Engineer: The target is a cyclophilin-like fold protein from an uncultured Campylobacter species.

Target sequence: MIIAQLNEEKFNITLENNKASAEFLTQLPLELSFSDYVHKEKIAHLEKPLSIKHTNGYAPKIGDFFYYSPWGNIGIFYEKQSPASGLVYLGKVDKKLVEKLKNTNSDFKLKIYELK

Starting binder: GLSPEERQEVLQFQRDELERVKGALSEMSPEEREKKLEQINRLGYSVVRKKGYDISEEEYRAMLRRVFDEVMQ

Analyst: Every structure and change in binding here is predicted, not measured.

Engineer: If we swap the binder's glutamate 38 to alanine and glutamine 39 to lysine, is it a stronger or weaker binder?

Analyst: Stronger, by prediction. Both sit on the second helix, though position 38 has no steady target contact either way. Lys39 keeps glutamine's hydrogen bond to the target's Asp36 backbone and trades contact with target Tyr37 for a hydrogen bond to Ser35. This variant alone cannot divide the credit, but it becomes the parent sequence.

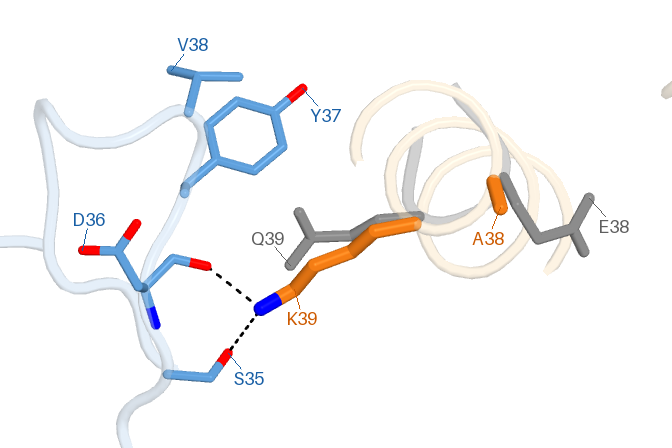
Glutamine 39 to lysine and glutamate 38 to alanine near target Ser35, Asp36 and Tyr37, with old side chains gray, new ones orange and target residues blue. Only one of the repeated predictions is pictured each time, with dashes for its possible hydrogen bonds; only those that persist from model to model count as bonds in the text.

Engineer: Tighter or looser binding after changing lysine 39 back to glutamine?

Analyst: Looser, in the model. Glutamine returns to target Tyr37 and still bonds to the Asp36 backbone, but lets go of Ser35. This isolates lysine as useful, probably because its long, flexible side chain reaches both partners on that strand. Lys39 stays.

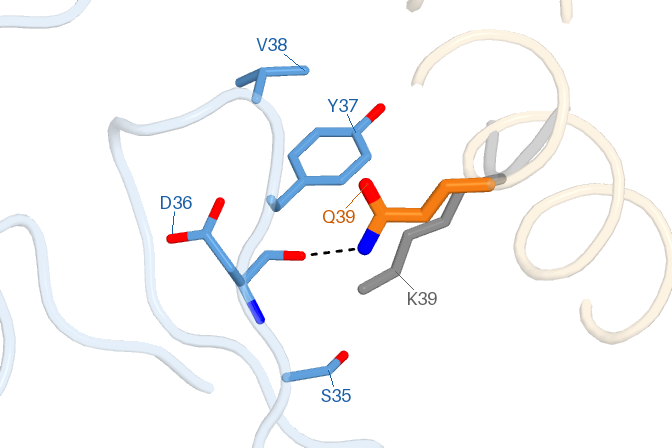
Lysine 39 to glutamine beside target Ser35, Asp36 and Tyr37.

Engineer: Does leucine 25 to tyrosine leave binding intact?

Analyst: No, predicted binding suffers badly, and no reliable bound structure emerges. Leu25, on the first helix, has no steady target contact, so lost contacts don't explain it. A bulky ring may disturb the binder's own packing.

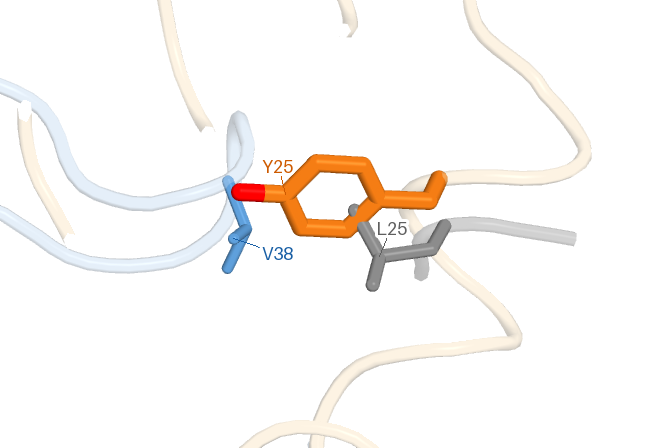
Leucine 25 to tyrosine near target Val38.

Engineer: With phenylalanine 13 to leucine and valine 21 to alanine, would you expect a stronger or weaker binder?

Analyst: Much weaker, with no convincing complex predicted. In the parent sequence, these first-helix residues rest against the target, Phe13 on Trp71 and Val21 on Val38. Shrinking both plausibly removes too much hydrophobic surface, though neither swap can be blamed individually.

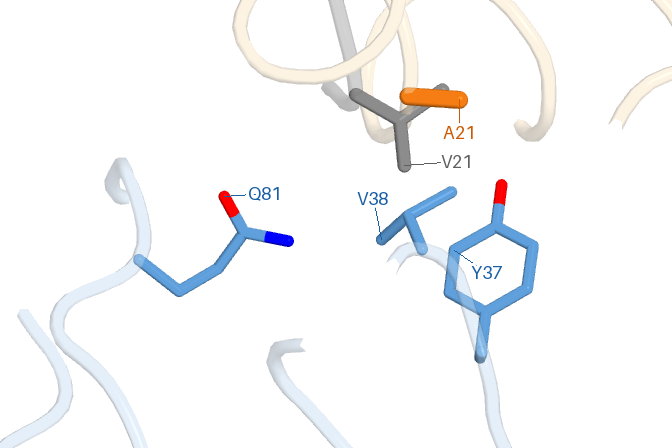
Valine 21 to alanine near target Tyr37, Val38 and Gln81.

Engineer: Is binding tighter or looser after valine 47 to tyrosine and lysine 50 to glutamine?

Analyst: The prediction is looser. On the second helix, Val47 touches target Trp71, whereas tyrosine meets Pro70 instead. Gln50 loses lysine's hydrogen bond to target His45. Contacts shift elsewhere too, with binder Glu17 leaving target Tyr37, so either swap could be unsettling the fit.

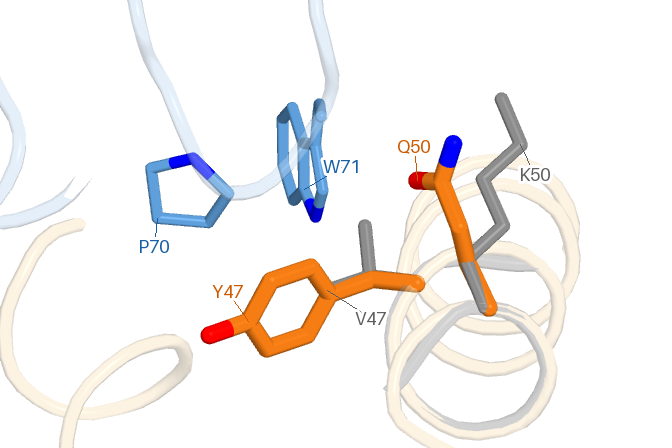
Valine 47 to tyrosine and lysine 50 to glutamine near target Pro70 and Trp71, with the old binder overlaid on the new pose.

Engineer: Does binding survive leucine 25 to tryptophan?

Analyst: No, it is predicted to fall sharply, again without a trustworthy pose. Both large aromatics fare alike at a position with no steady target contact, which suggests there is room for leucine but not for a ring.

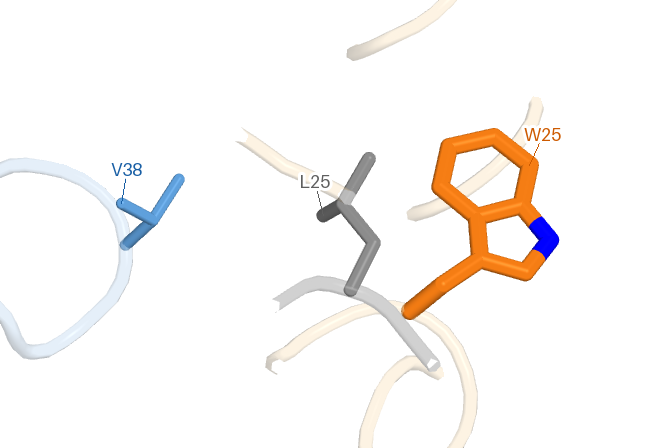
Leucine 25 to tryptophan near target Val38.

Engineer: Would arginine 20 to methionine make a stronger or weaker binder?

Analyst: Far weaker, and the prediction cannot place the binder with confidence. Arg20 reaches from the first helix to form a salt bridge with target Glu41 while lying against Tyr68 and Ala84. Methionine offers a long nonpolar chain but no charge, so the salt bridge is the likely missing piece.

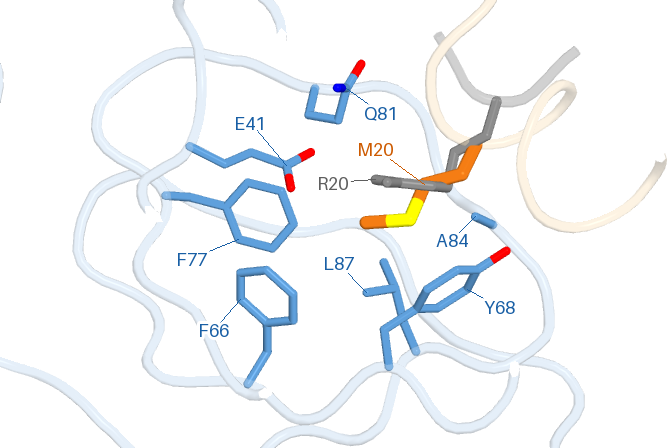
Arginine 20 to methionine among target residues including Glu41, Tyr68 and Ala84.

Engineer: Tighter or looser with phenylalanine 13 to isoleucine and glutamate 27 to tyrosine?

Analyst: Looser, as modelled. Ile13 loses the ring's contact with target Trp71, and Tyr27, late in the first helix, loses glutamate's salt bridge to target Lys40. Neither finds a steady new partner, and either loss could matter.

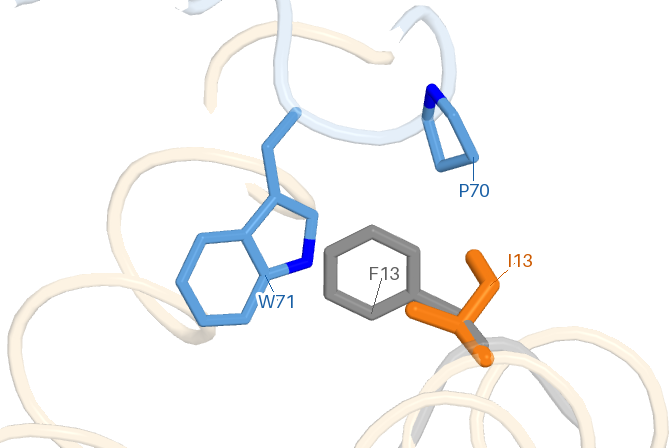
Phenylalanine 13 to isoleucine near target Pro70 and Trp71.

Engineer: Does lysine 36 to asparagine preserve binding?

Analyst: Yes, and it greatly improves predicted binding. Lys36, on the second helix, leans against target His39. Asparagine instead hydrogen-bonds to the backbone of Val38 in the same target loop, where a short, neutral amide seems to fit better than a long, charged chain. This is the new parent sequence.

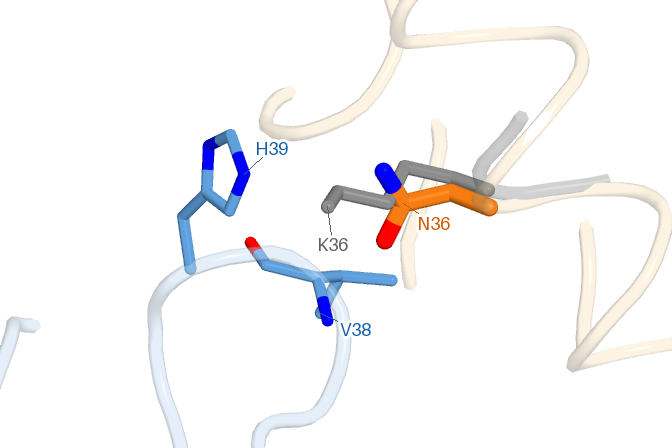
Lysine 36 to asparagine beside target Val38 and His39.

Engineer: If isoleucine 55 becomes valine, is the binder stronger or weaker?

Analyst: Neither; it is predicted to be comparable. This loop position has no steady target contact with either side chain. Binder Ile40 picks up a contact with target Trp71, to no evident benefit, and the parent sequence keeps Ile55.

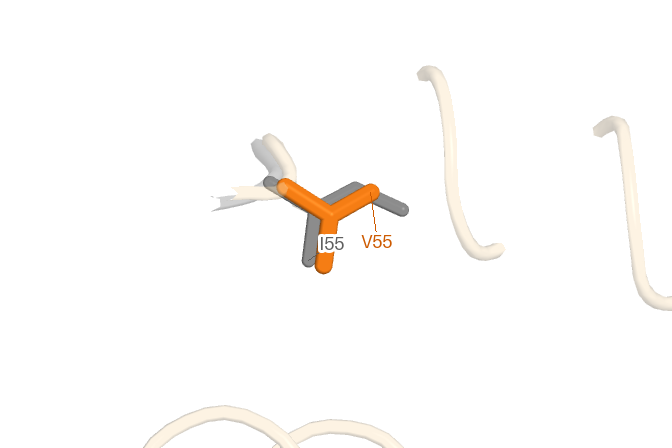
Isoleucine 55 to valine, with no target residue close enough to be drawn.

Engineer: Tighter or looser after leucine 43 to arginine?

Analyst: Looser, the model says. Leu43, on the second helix, nestles against target Tyr37 and Trp71. Arginine keeps Trp71, touches the target's Ile43 and bonds to Ser35, but gives up Tyr37. Meanwhile, binder Lys39 loses its bonds to target Ser35 and Asp36, so the neighboring positive side chains may be competing.

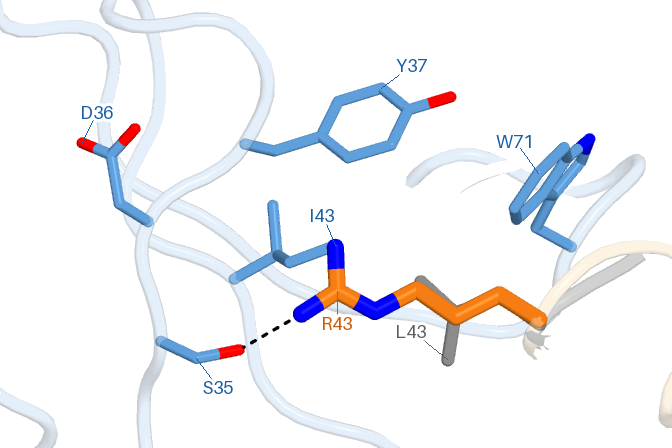
Leucine 43 to arginine near target Ser35, Tyr37, Ile43 and Trp71.

Engineer: Does isoleucine 40 to leucine leave binding intact?

Analyst: No, the predicted loss is large. Both side chains touch target Tyr37 from the second helix, but with leucine here, binder Leu43 loses that ring while Val21 gains it. The contacts hardly explain so large a drop; isoleucine's branching near the backbone may matter for the packing around Tyr37.

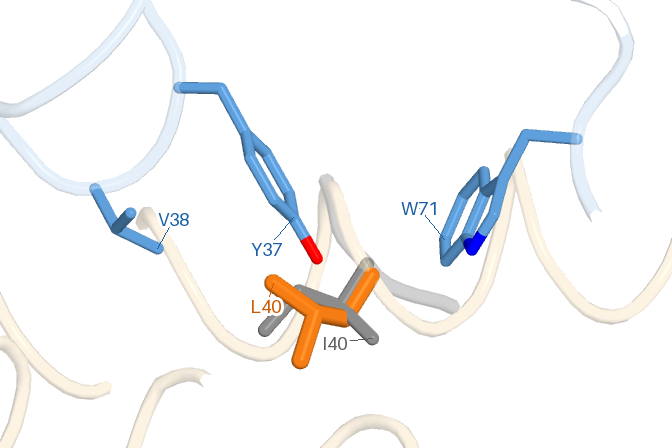
Isoleucine 40 to leucine near target Tyr37, Val38 and Trp71.

Engineer: Would glutamate 27 to tyrosine, on its own, give a stronger or weaker binder?

Analyst: Weaker, by prediction. The salt bridge to target Lys40 disappears again, and a new hydrogen bond from binder Glu32 to target His39 doesn't make up for it. With the swap isolated, a negative charge here looks useful in its own right.

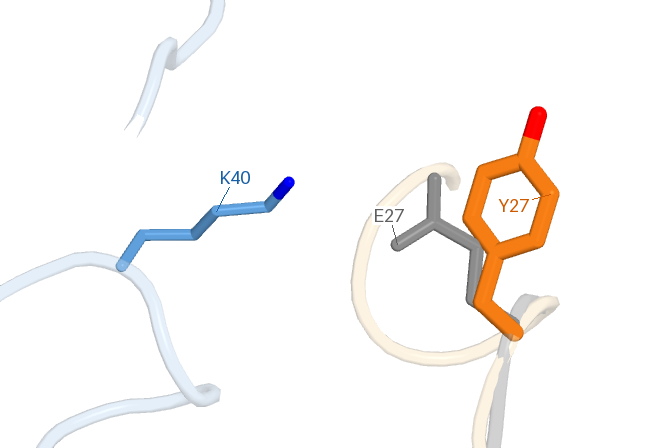
Glutamate 27 to tyrosine beside target Lys40.

Engineer: Does binding tighten or loosen with leucine 43 to threonine?

Analyst: It is predicted to loosen. The smaller, more polar threonine still touches target Trp71 but no longer Tyr37, although binder Lys39 now does. Like arginine, it fails to span both rings, which seems to be leucine's contribution.

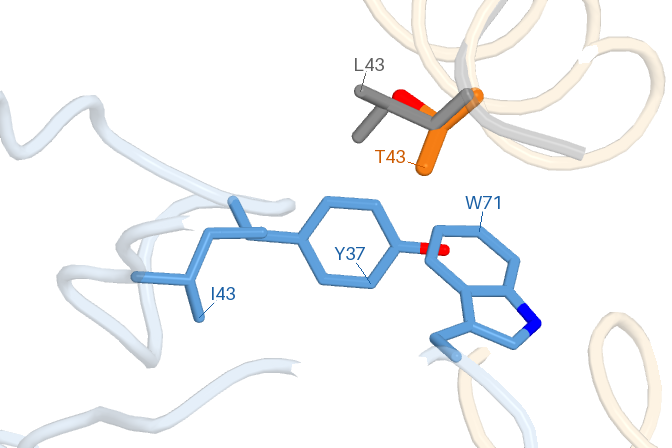
Leucine 43 to threonine near target Tyr37, Ile43 and Trp71.

Engineer: Does binding hold up under lysine 39 to asparagine and leucine 43 to tyrosine?

Analyst: No, it is heavily impaired in the prediction. Asn39 only grazes target Asp36, losing lysine's hydrogen bonds. Tyr43 touches target Tyr37, Trp71 and Ile43 and bonds to Ser35, so spanning both rings does not guarantee a good result. The lost lysine, the bulkier tyrosine or both could be responsible.

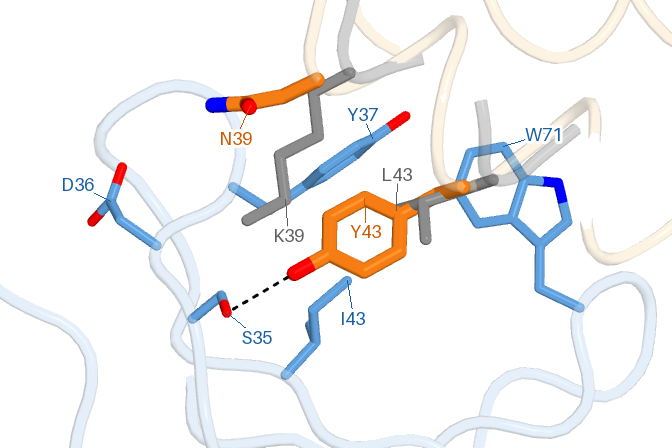
Leucine 43 to tyrosine and lysine 39 to asparagine near target Ser35, Asp36, Tyr37, Ile43 and Trp71.

Engineer: With arginine 20 to glutamine and lysine 39 to phenylalanine, is the binder stronger or weaker?

Analyst: Much weaker, as computed. Gln20 retains only target Ala84, losing the Glu41 salt bridge and the hydrogen bond and packing with Tyr68. Phe39 exchanges lysine's hydrogen bonds for nonpolar contact with target Tyr37 and Ile43. Binder Lys50 also releases target His45. The swaps can't be separated, but the result fits the earlier losses at each position.

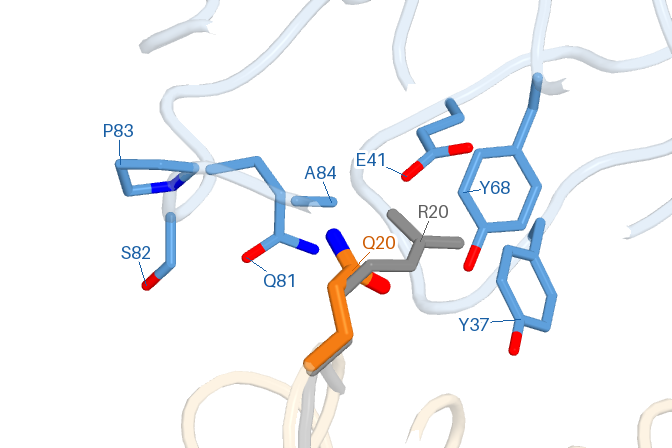
Arginine 20 to glutamine among target residues including Glu41, Tyr68 and Ala84.

Engineer: Tighter or looser after alanine 24 to valine?

Analyst: Looser, in the prediction. Either side chain meets target Val38 and Lys40 from the first helix, but with valine, binder Glu27 loses its salt bridge to Lys40. The extra bulk may nudge that lysine out of reach.

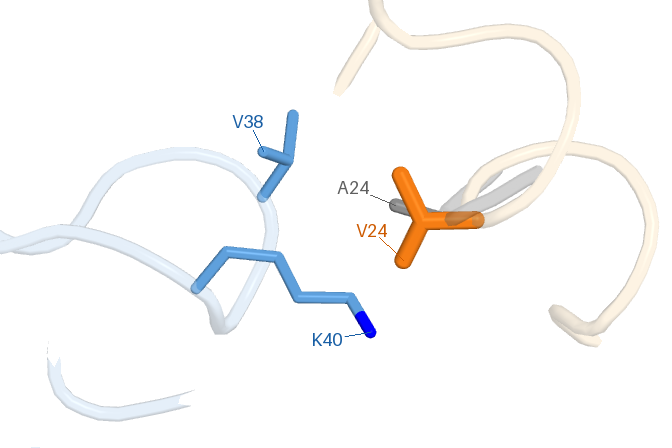
Alanine 24 to valine beside target Val38 and Lys40.

Engineer: Does glutamate 17 to aspartate leave binding intact?

Analyst: Yes, and it improves predicted binding. On the first helix, Asp17 keeps the hydrogen bond to target Tyr37 and the contacts with Tyr37 and Trp71, while dropping the bond to Tyr68. Binder Val21 gains contact with Tyr37, but it does that in poorer variants too, so the contacts leave the gain unexplained. Perhaps the shorter acid simply fits with less strain. The swap is kept.

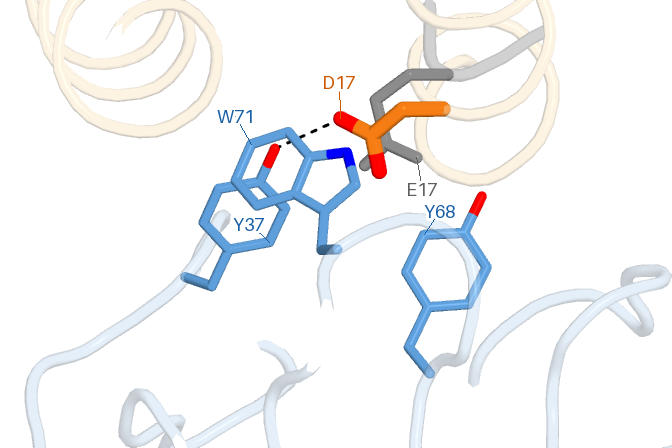
Glutamate 17 to aspartate near target Tyr37, Tyr68 and Trp71.

Engineer: Which design comes out best overall?

Analyst: That last variant, which carries Asp17, Asn36, Ala38 and Lys39. It is predicted to bind far better than the starting design, with a confidently modelled interface.

Final binder: GLSPEERQEVLQFQRDDLERVKGALSEMSPEEREKNLAKINRLGYSVVRKKGYDISEEEYRAMLRRVFDEVMQ

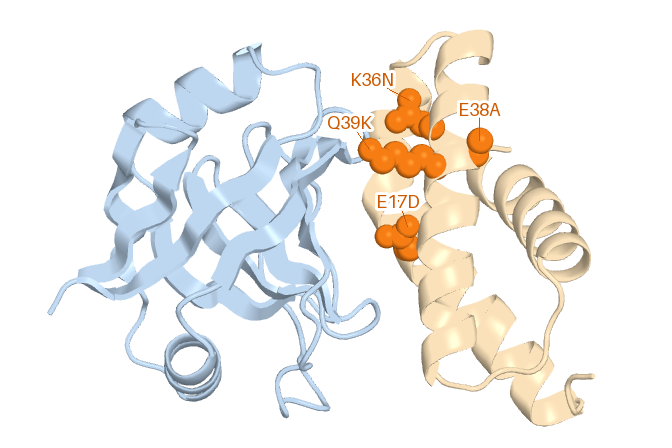
The whole final complex, with the target pale blue, the binder pale orange and side chains that differ from the start as orange spheres.

Engineer: What does this target want from a binder?

Analyst: The predictions favor closely fitted hydrophobic side chains around the target's Tyr37, Val38 and Trp71. The binder supplies Phe13, Val21, Ala24, Met28, Ile40, Leu43 and Val47. The clearest preferences are a small residue at 24, isoleucine at 40 and leucine at 43; the evidence for 13, 21 and 47 comes only from paired swaps, and Met28 is untested.

Around that patch, they favor polar side chains of suitable charge and length: Arg20 for target Glu41, Glu27 for target Lys40, Lys39 for target Ser35 and the Asp36 backbone, and the short acid Asp17 for target Tyr37. Binder Lys50 and Lys51 add hydrogen bonds to target His45 and the Pro70 backbone. Asparagine is strongly favored over lysine at binder position 36, although its backbone bond is absent from the final model, leaving the reason uncertain.

They disfavor removing the charge at binder positions 20, 27 or 39, placing a large aromatic at 25, and adding a contact at the expense of a neighbor's. Even a change as mild as isoleucine to leucine can be costly in predicted binding beside the target's Tyr37.